A phenylalanine on a helix, lying beside the edge of a beta strand, is the landmark of this site on pyridoxine/pyridoxamine 5'-phosphate oxidase from Frankia alni. Facing it is a minibinder of 74 residues.

The target sequence: MASNPPSAASPRRTAVSPGADRPDGPDPAGQRQSYHAGRLEPEQLATTWVEQFARWFADASTAGAGVPEANAAVFATASADGRPSARTVLLKGFDHRGFVIYTNYTSRKGRESAENPFGSLVFPWYTLERQVVAIGAVERVSRTETEQYFASRPRGSQLGAWASHQSQIIESRDVLDARAAELAARWPAGTPVPTPPFWGGLRLVPDTVEFWQGRTNRLHDRLRYRRVCTADRWAVERLSP

The starting binder: DDDDDFFSFFFGFDSDSDSDVLSEDEVRRIYKGVVRVRKYVLDNGKNRNYLWELIYITKSGKEESYYLFQRSSR

Here is the predicted structure of the unmutated complex.
């Protein structure tokens, strides 16, 4: 090694202190912290963006990361005439097909995705000096997959999905309380709550997934998986900071 | 209008309580066709979350994973 690795433990980080010696025996986590901490090299990337995202998602979800909601992301959409909007969403699942959230299809994000089927997701893991940006097409998740996910949700969340269809402009909290009670009575405990037809998944099908790693010398690492043609094939590219 | 997930969170309809954490048996019943399930515990000191890896066999015989995030309030 011709030079010391850059200091990955910048003052802004809440990362675990590296100063303590490892306990005797092998590292039980199996994940070796790179002494190039704060670097991202193409050789370190997982074979697929899915594996790479899963690694970084796990890192963002660990104790000491300082990321309150690792699955929170900014979802950007646009109208047919190109007027953009964005809001925080909660990632619910992902695989090689893309990133999945669940929403009311009549919401602005739902309507914009239908009329202009493109979007982006930004995962802002700033305490780790990390960001992931996915850009691509947006499609609806199948009703079968939507129903599977809905069945996995807490009953309160299931009833809330029904209530959101009716929550446009409300006059008071009393209206909300009355609606919640009505829904609870309609599907009492012990009876299944059906999946609302206006509620379901949106999948961002990425054409690119970019992993951004901050560094102390301001020469950030930006590595991007880019879909090649229409196949599930990906090229890895380094972008200028 | 674009705060429907946020709206549900504020009224508690989209709350991730620990009583709603699925067991492996429940995951297998809900997600048909899963050949193997792995559960990763993501404990950040304040919340105990889970990442499920649901493994499927494709028509070509390859294993592919779907990752399902599950938040718990514990």
């Amino acid at each position: 090694m011709a030079s010391n690795p850059p200091s990955a433990a910048s003052p802004r980080r809440t990362a675990v202190s590296p100063g303590a010696d490892r306990p005797d025996g092998p590292d039980p986590a199996g994940q070796r912290q790179s002494y190039h901490a704060g670097r991202l090299e193409p050789e370190q990337l997982a074979t697929t963006w899915v594996e790479q995202f899963a690694r970084w998602f796990a890192d963002a979800s660990t104790a000491g990361a300082g990321v309150p909601e690792a699955n929170a992301a900014v979802f950007a959409t646009a109208s047919a005439d190109g007027r953009p909007s964005a809001r925080t969403v909660l990632l619910k699942g992902f695989d090689h097909r893309g990133f999945v959230i669940y929403t009311n299809y009549t919401s602005r994000k739902g309507r914009e995705s239908a009329e202009n089927p493109f979007g982006s997701l930004v995962f802002p893991w700033y305490t780790l000096e990390r960001q992931v940006v996915a850009i691509g097409a947006v499609e609806r998740v199948s009703r079968t997959e939507t129903e599977q996910y809905f069945a996995s949700r807490p009953r309160g969340s299931q009833l809330g999905a029904w209530a959101s269809h009716q929550s446009q402009i409300i006059e008071s909290r009393d209206v909300l309380d009355a609606r919640a009670a009505e829904l609870a009575a309609r599907w009492p405990a012990g009876t299944p709550v059906p999946t609302p037809p206006f509620w379901g998944g949106l999948r961002l099908v990425p054409d690119t997934v970019e992993f951004w790693q901050g560094r102390t010398n301001r020469l950030h690492d930006r590595l991007r998986y880019r879909r090649v043609c229409t196949a599930d094939r990906w090229a890895v590219e380094r972008l200028s900071p | 209008d674009d705060d429907d997930d946020f709206f549900s969170f504020f009224f508690g309809f989209d709350s991730d309580s620990d009583s709603d954490v699925l067991s492996e048996d429940e995951v297998r019943r809900i997600y048909k066709g899963v050949v193997r399930v792995r559960k990763y515990v993501l404990d950040n000191g304040k919340n105990r979350n889970y990442l499920w890896e649901l493994i499927y066999i494709t028509k070509s015989g390859k294993e592919e994973s779907y990752y399902l995030f599950q938040r718990s309030s514990r």

The landmark is the target's Phe57, covered by the binder's Leu42, Leu51 and Phe69. The binder's third strand pairs with the target backbone at Lys92 and Phe94, while its second helix rests near the target's Gln148 and Ser152. All structures here are computed, and every effect on binding is a prediction drawn from them, not a measurement.

Round 1 applies N44F+L68Q to the starting binder, and the predicted effect is negative. In a binder loop, Asn44 only grazes the target, whereas Phe44 lies against its Ser61, Glu69 and Ala70. On the third strand, Gln68 keeps leucine's contact with target Tyr149 and adds a hydrogen bond to the backbone of Lys92. However, the binder shifts and its Leu22 leaves target Ser152. Neither change can be blamed alone, and the start remains the working design.

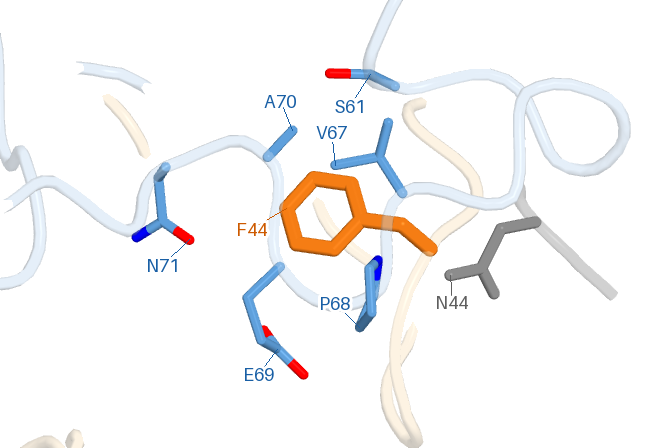
N44F near target Ser61, Glu69 and Ala70, with the old binder overlaid on the new pose, the old side chain gray, the new one orange and target residues blue. Dashes in these pictures mark polar contacts in a single prediction; some don't hold up in repeat predictions, and the text doesn't count them.

Round 2 tries F13T, and the predicted effect is neutral. The binder's loop residue Phe13 rests on target Gly160, Ala163 and Ala180, while the smaller threonine finds no lasting partner. The binder moves and its Asp1 picks up target Arg108 and Ser167, which may compensate. The change is dropped.

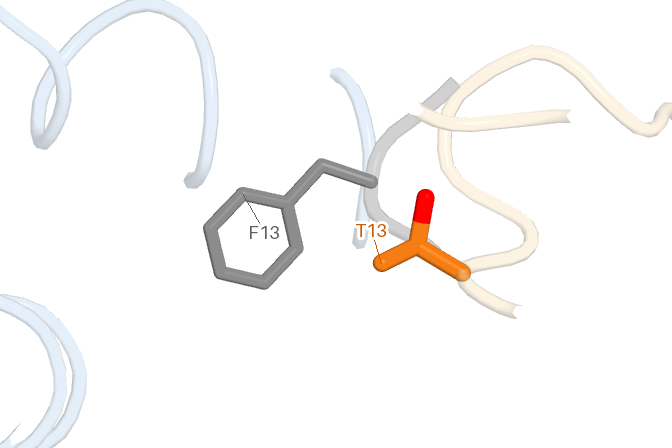
F13T, with the old binder overlaid on the new pose and no target residue near enough to draw.

In round 3, E64T brings a slight predicted gain. Glu64, on the binder's third strand, leans on target His96 and hydrogen bonds to it, whereas threonine only brushes it. The contacts do not explain the gain, though threonine's branched side chain generally suits a strand. This becomes the working design.

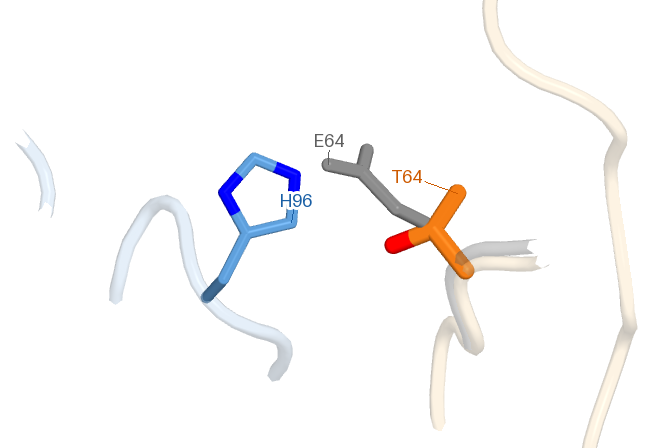
E64T beside target His96.

Round 4 combines L42F+K59E, for a slight predicted loss. On the binder's first strand, Leu42 touches target Phe57 and Ser61; the larger ring meets Ala58 and Ser61 instead, and binder Asp43 loses its backbone hydrogen bond to target Ala63. Binder position 59, in a loop, has no stable contact in either form. The ring may fit poorly, but this round cannot separate the changes, and the pair is set aside.

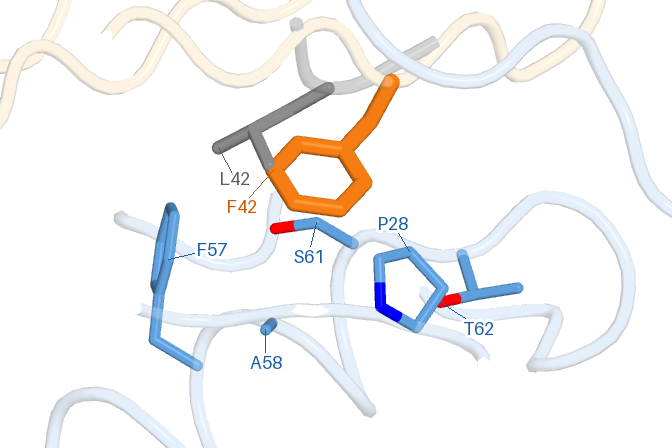
L42F among target Phe57, Ala58 and Ser61.

With G45Q in round 5, the predicted effect is negative. The binder's Gly45 sits at the fringe of target Ala63. Glutamine makes no lasting contact, the pose moves, and the backbone bond between binder Asp43 and target Ala63 goes again. The loop may need a bend that glycine adopts more easily, and Gly45 stays.

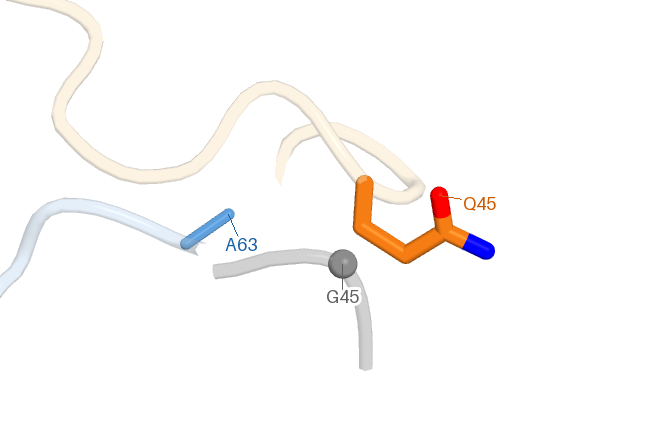
G45Q next to target Ala63.

Round 6, F13L, gives neither a predicted gain nor a loss. In the working design, the binder's Phe13 covers target Gly156, Leu159, Gly160 and Ala180, while leucine just reaches Arg173. New bonds from the repositioned binder's tail to target Ser167 and Arg87 may offset the lost packing. Phe13 is retained.

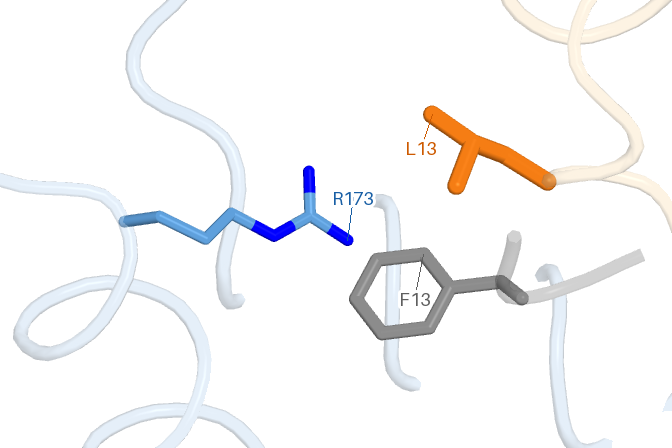
F13L near target Arg173, with the old binder superimposed on the new pose.

Round 7 makes L68F, and the result is a predicted loss. The binder's Leu68 sits against target Tyr149, but phenylalanine gives this up and merely skims Lys92 and Gly93. As the binder shifts, its Leu42 also comes off target Phe57. Both side chains are hydrophobic, so shape is the likelier problem. Leucine stays.

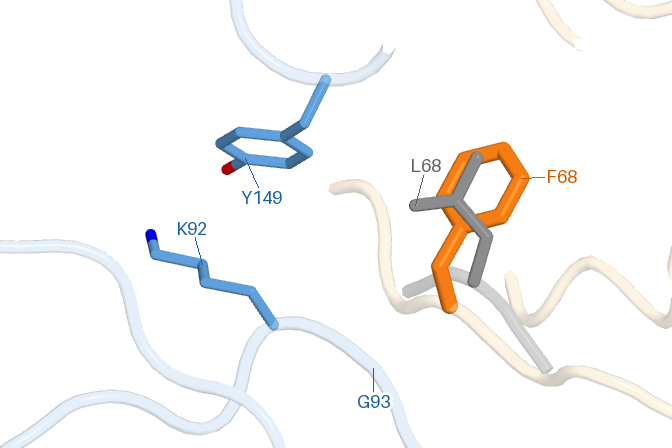
L68F with target Lys92, Gly93 and Tyr149.

For Y40F, in round 8, the predicted effect is neutral. Tyr40 on the binder's first strand has no settled partner. Without the hydroxyl, the ring lies on target Thr14, Asp24 and Gly25. That stretch near the target's N terminus may be too flexible to reward packing, and the change is not kept.

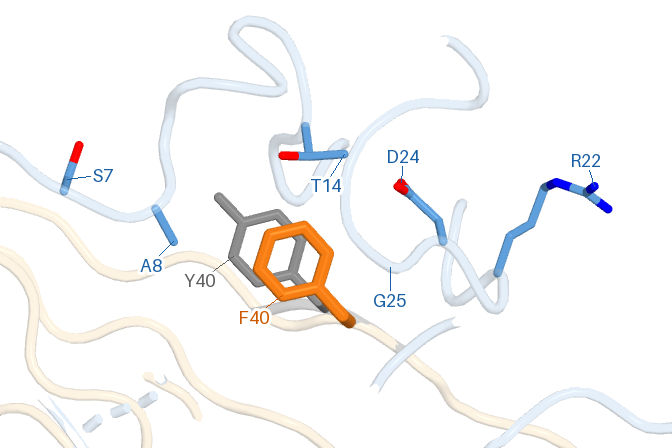
Y40F near target Thr14, Asp24 and Gly25.

Round 9 puts F7L in the binder's first helix, again with a neutral predicted effect. Phe7 has no persistent contact in the working design, while leucine reaches target Ile170 in a shifted pose. The hydrophobic pairing is reasonable but apparently adds little, so Phe7 remains.

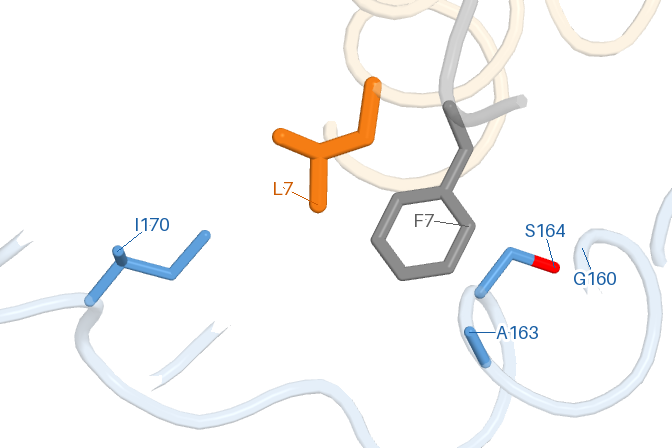
F7L with target Ala163, Ser164 and Ile170.

S19G follows in round 10, with no predicted gain or loss. Neither residue at this binder loop position holds on to the target. The pose changes, bringing binder Asp5 to target Val89 and Leu90, without evident benefit. The working design stands.

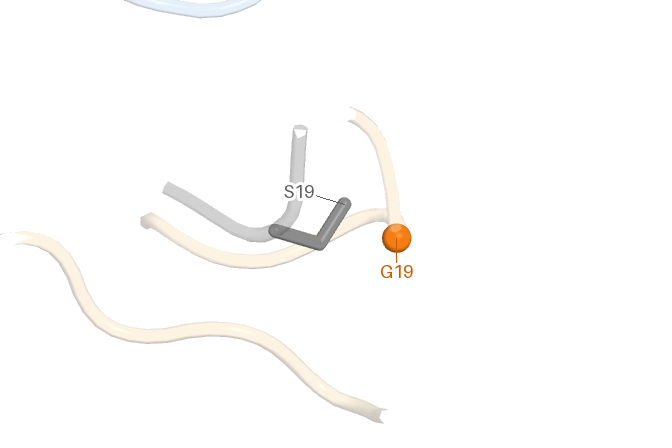
S19G, with no target residue close enough to show.

Round 11 pairs D5S+Y31F, and the predicted effect is slightly positive. In the binder's tail, Asp5 grazes target Leu90 and Lys92, and serine lets go. Just past the binder's second helix, Tyr31 touches target Gln148, while Phe31 extends across Gln148, Tyr149 and Ser152. Losing the hydroxyl may let the ring settle against this target helix, although either change could be responsible. Both are carried forward.

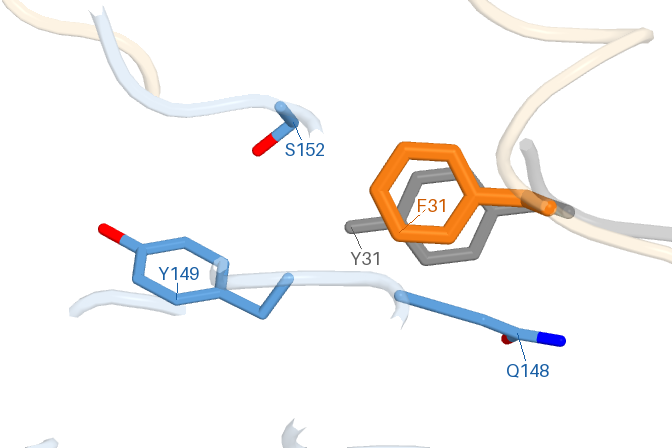
Y31F against target Gln148, Tyr149 and Ser152.

In round 12, Y40E+V41Q produces a predicted loss. The binder's Tyr40 and Val41 lightly touch target Thr14 and Asp21, respectively. Afterwards the pose shifts, Glu40 meets target Pro26, and Gln41 has no regular partner. Replacing two good strand formers with flexible polar residues may unsettle the binder's first strand. Neither is kept.

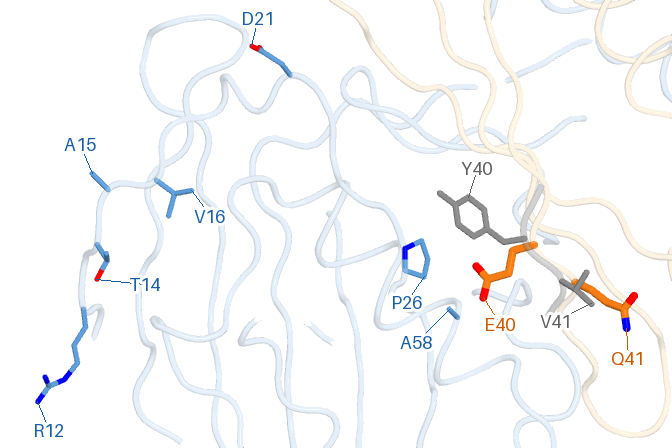
Y40E+V41Q near target Thr14, Asp21 and Pro26.

Round 13 introduces F9R, for a slight predicted gain. Phe9, in the binder's first helix, lies against target Glu69 and Leu90. Arginine trades that packing for a salt bridge with Glu69, and a positive charge plausibly suits this acidic neighbour better than a nonpolar ring does. Arg9 joins the working design.

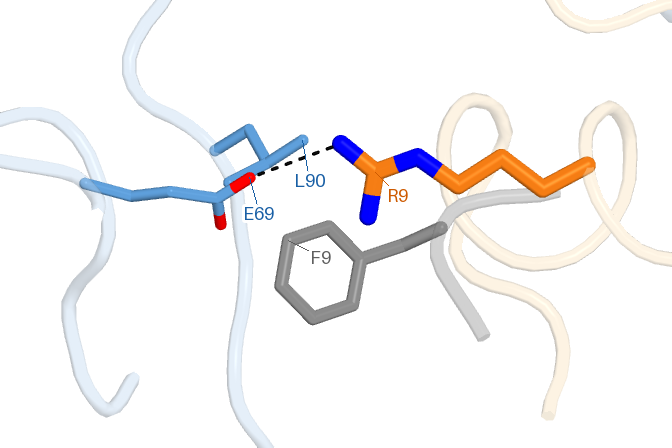
F9R beside target Glu69 and Leu90, with the old binder overlaid on the new pose.

Round 14 repeats F13L in the updated working design, and the predicted effect is neutral. The binder exchanges its ring's contacts with target Gly160, Ala163 and Ala180 for glancing ones with Arg173 and Leu176. Its tail again finds new partners, here target Lys109 and Thr103, which may make up the difference. The change is left behind.

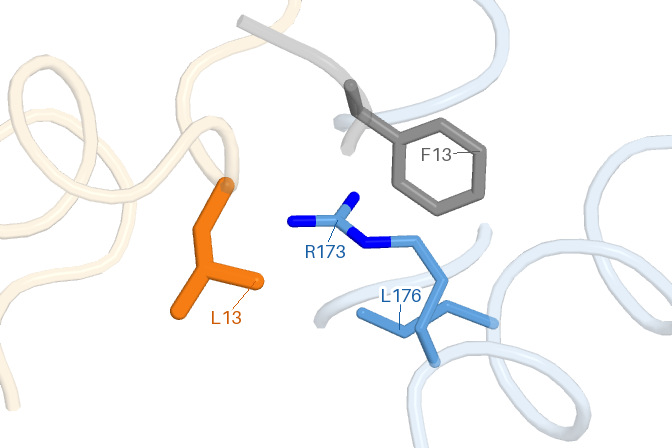
F13L near target Arg173 and Leu176, with the old binder superimposed on the new pose.

Round 15 tests K59E alone, and the predicted effect is slightly positive. The pose shifts, but neither lysine nor glutamate in this binder loop engages the target, so contacts offer no explanation. The result does suggest that L42F caused the slight loss in round 4, though the background has since changed. Glu59 is kept.

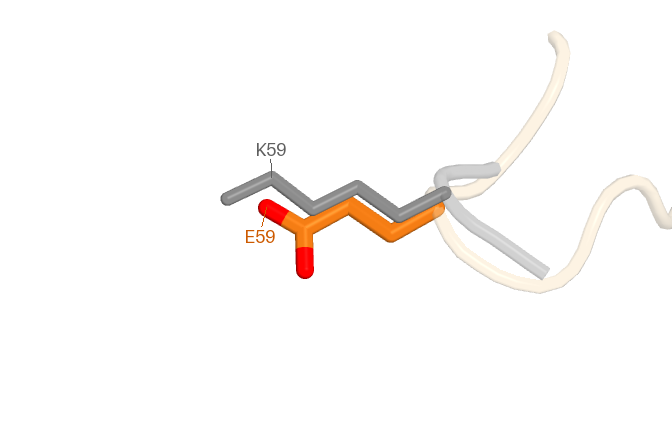
K59E, with no target residue within drawing range.

Round 16 brings D3H, with a neutral predicted effect. The binder's Asp3 rests on target Thr103 and hydrogen bonds to the backbone of Asn104. Histidine bonds to target Ser164 instead. In the altered pose, binder Asp1 gains target Ser107 and Arg108, while binder Asp16 loses its salt bridge to target Arg153. It looks like an even trade, and Asp3 stays.

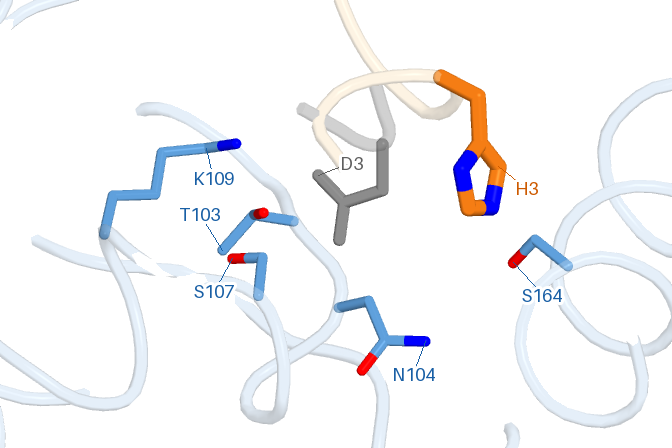
D3H among target Thr103, Asn104 and Ser164.

The best design is the one from round 15, carrying D5S+F9R+Y31F+K59E+E64T: DDDDSFFSRFFGFDSDSDSDVLSEDEVRRIFKGVVRVRKYVLDNGKNRNYLWELIYITESGKETSYYLFQRSSR

Its slight steps add up to a large predicted gain over the start, although confidence in the modelled interface is only moderate.

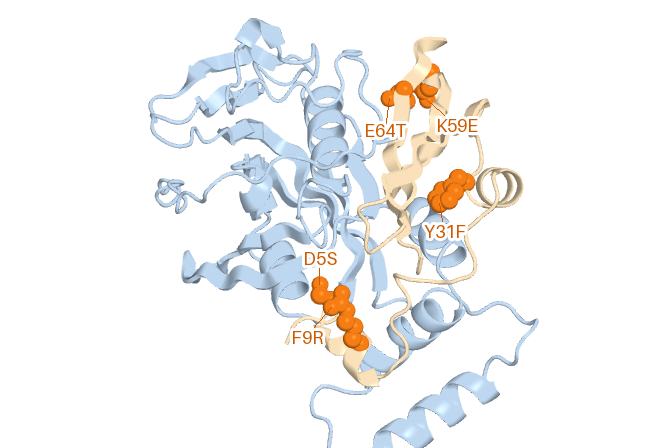
The final complex, with the target pale blue, the binder pale orange and side chains that differ from the start as orange spheres.

The predictions favor a binder that pairs a strand with the target's Lys92 and Phe94, here through Phe69 and Tyr67, and covers target Phe57 with hydrophobic side chains, here Leu42, Leu51 and Phe69. Of these binder positions only 42 is varied, so the case for the rest is structural. Leucine appears to fit better than phenylalanine there, as it does at binder position 68 against target Tyr149.

Around this core, the predictions favor arginine at binder position 9 opposite target Glu69 and, for less clear reasons, threonine at 64 and glutamate at 59. Nonpolar residues at binder positions 30 and 31 cover the target helix around Gln148 and Ser152, though Phe31 is only tested together with Ser5. Binder positions 3, 7, 13 and 19 tolerate the changes tried. The predictions argue against extra bulk at the core leucines, making 40 and 41 polar together, and replacing Gly45 in the loop whose backbone holds target Ala63.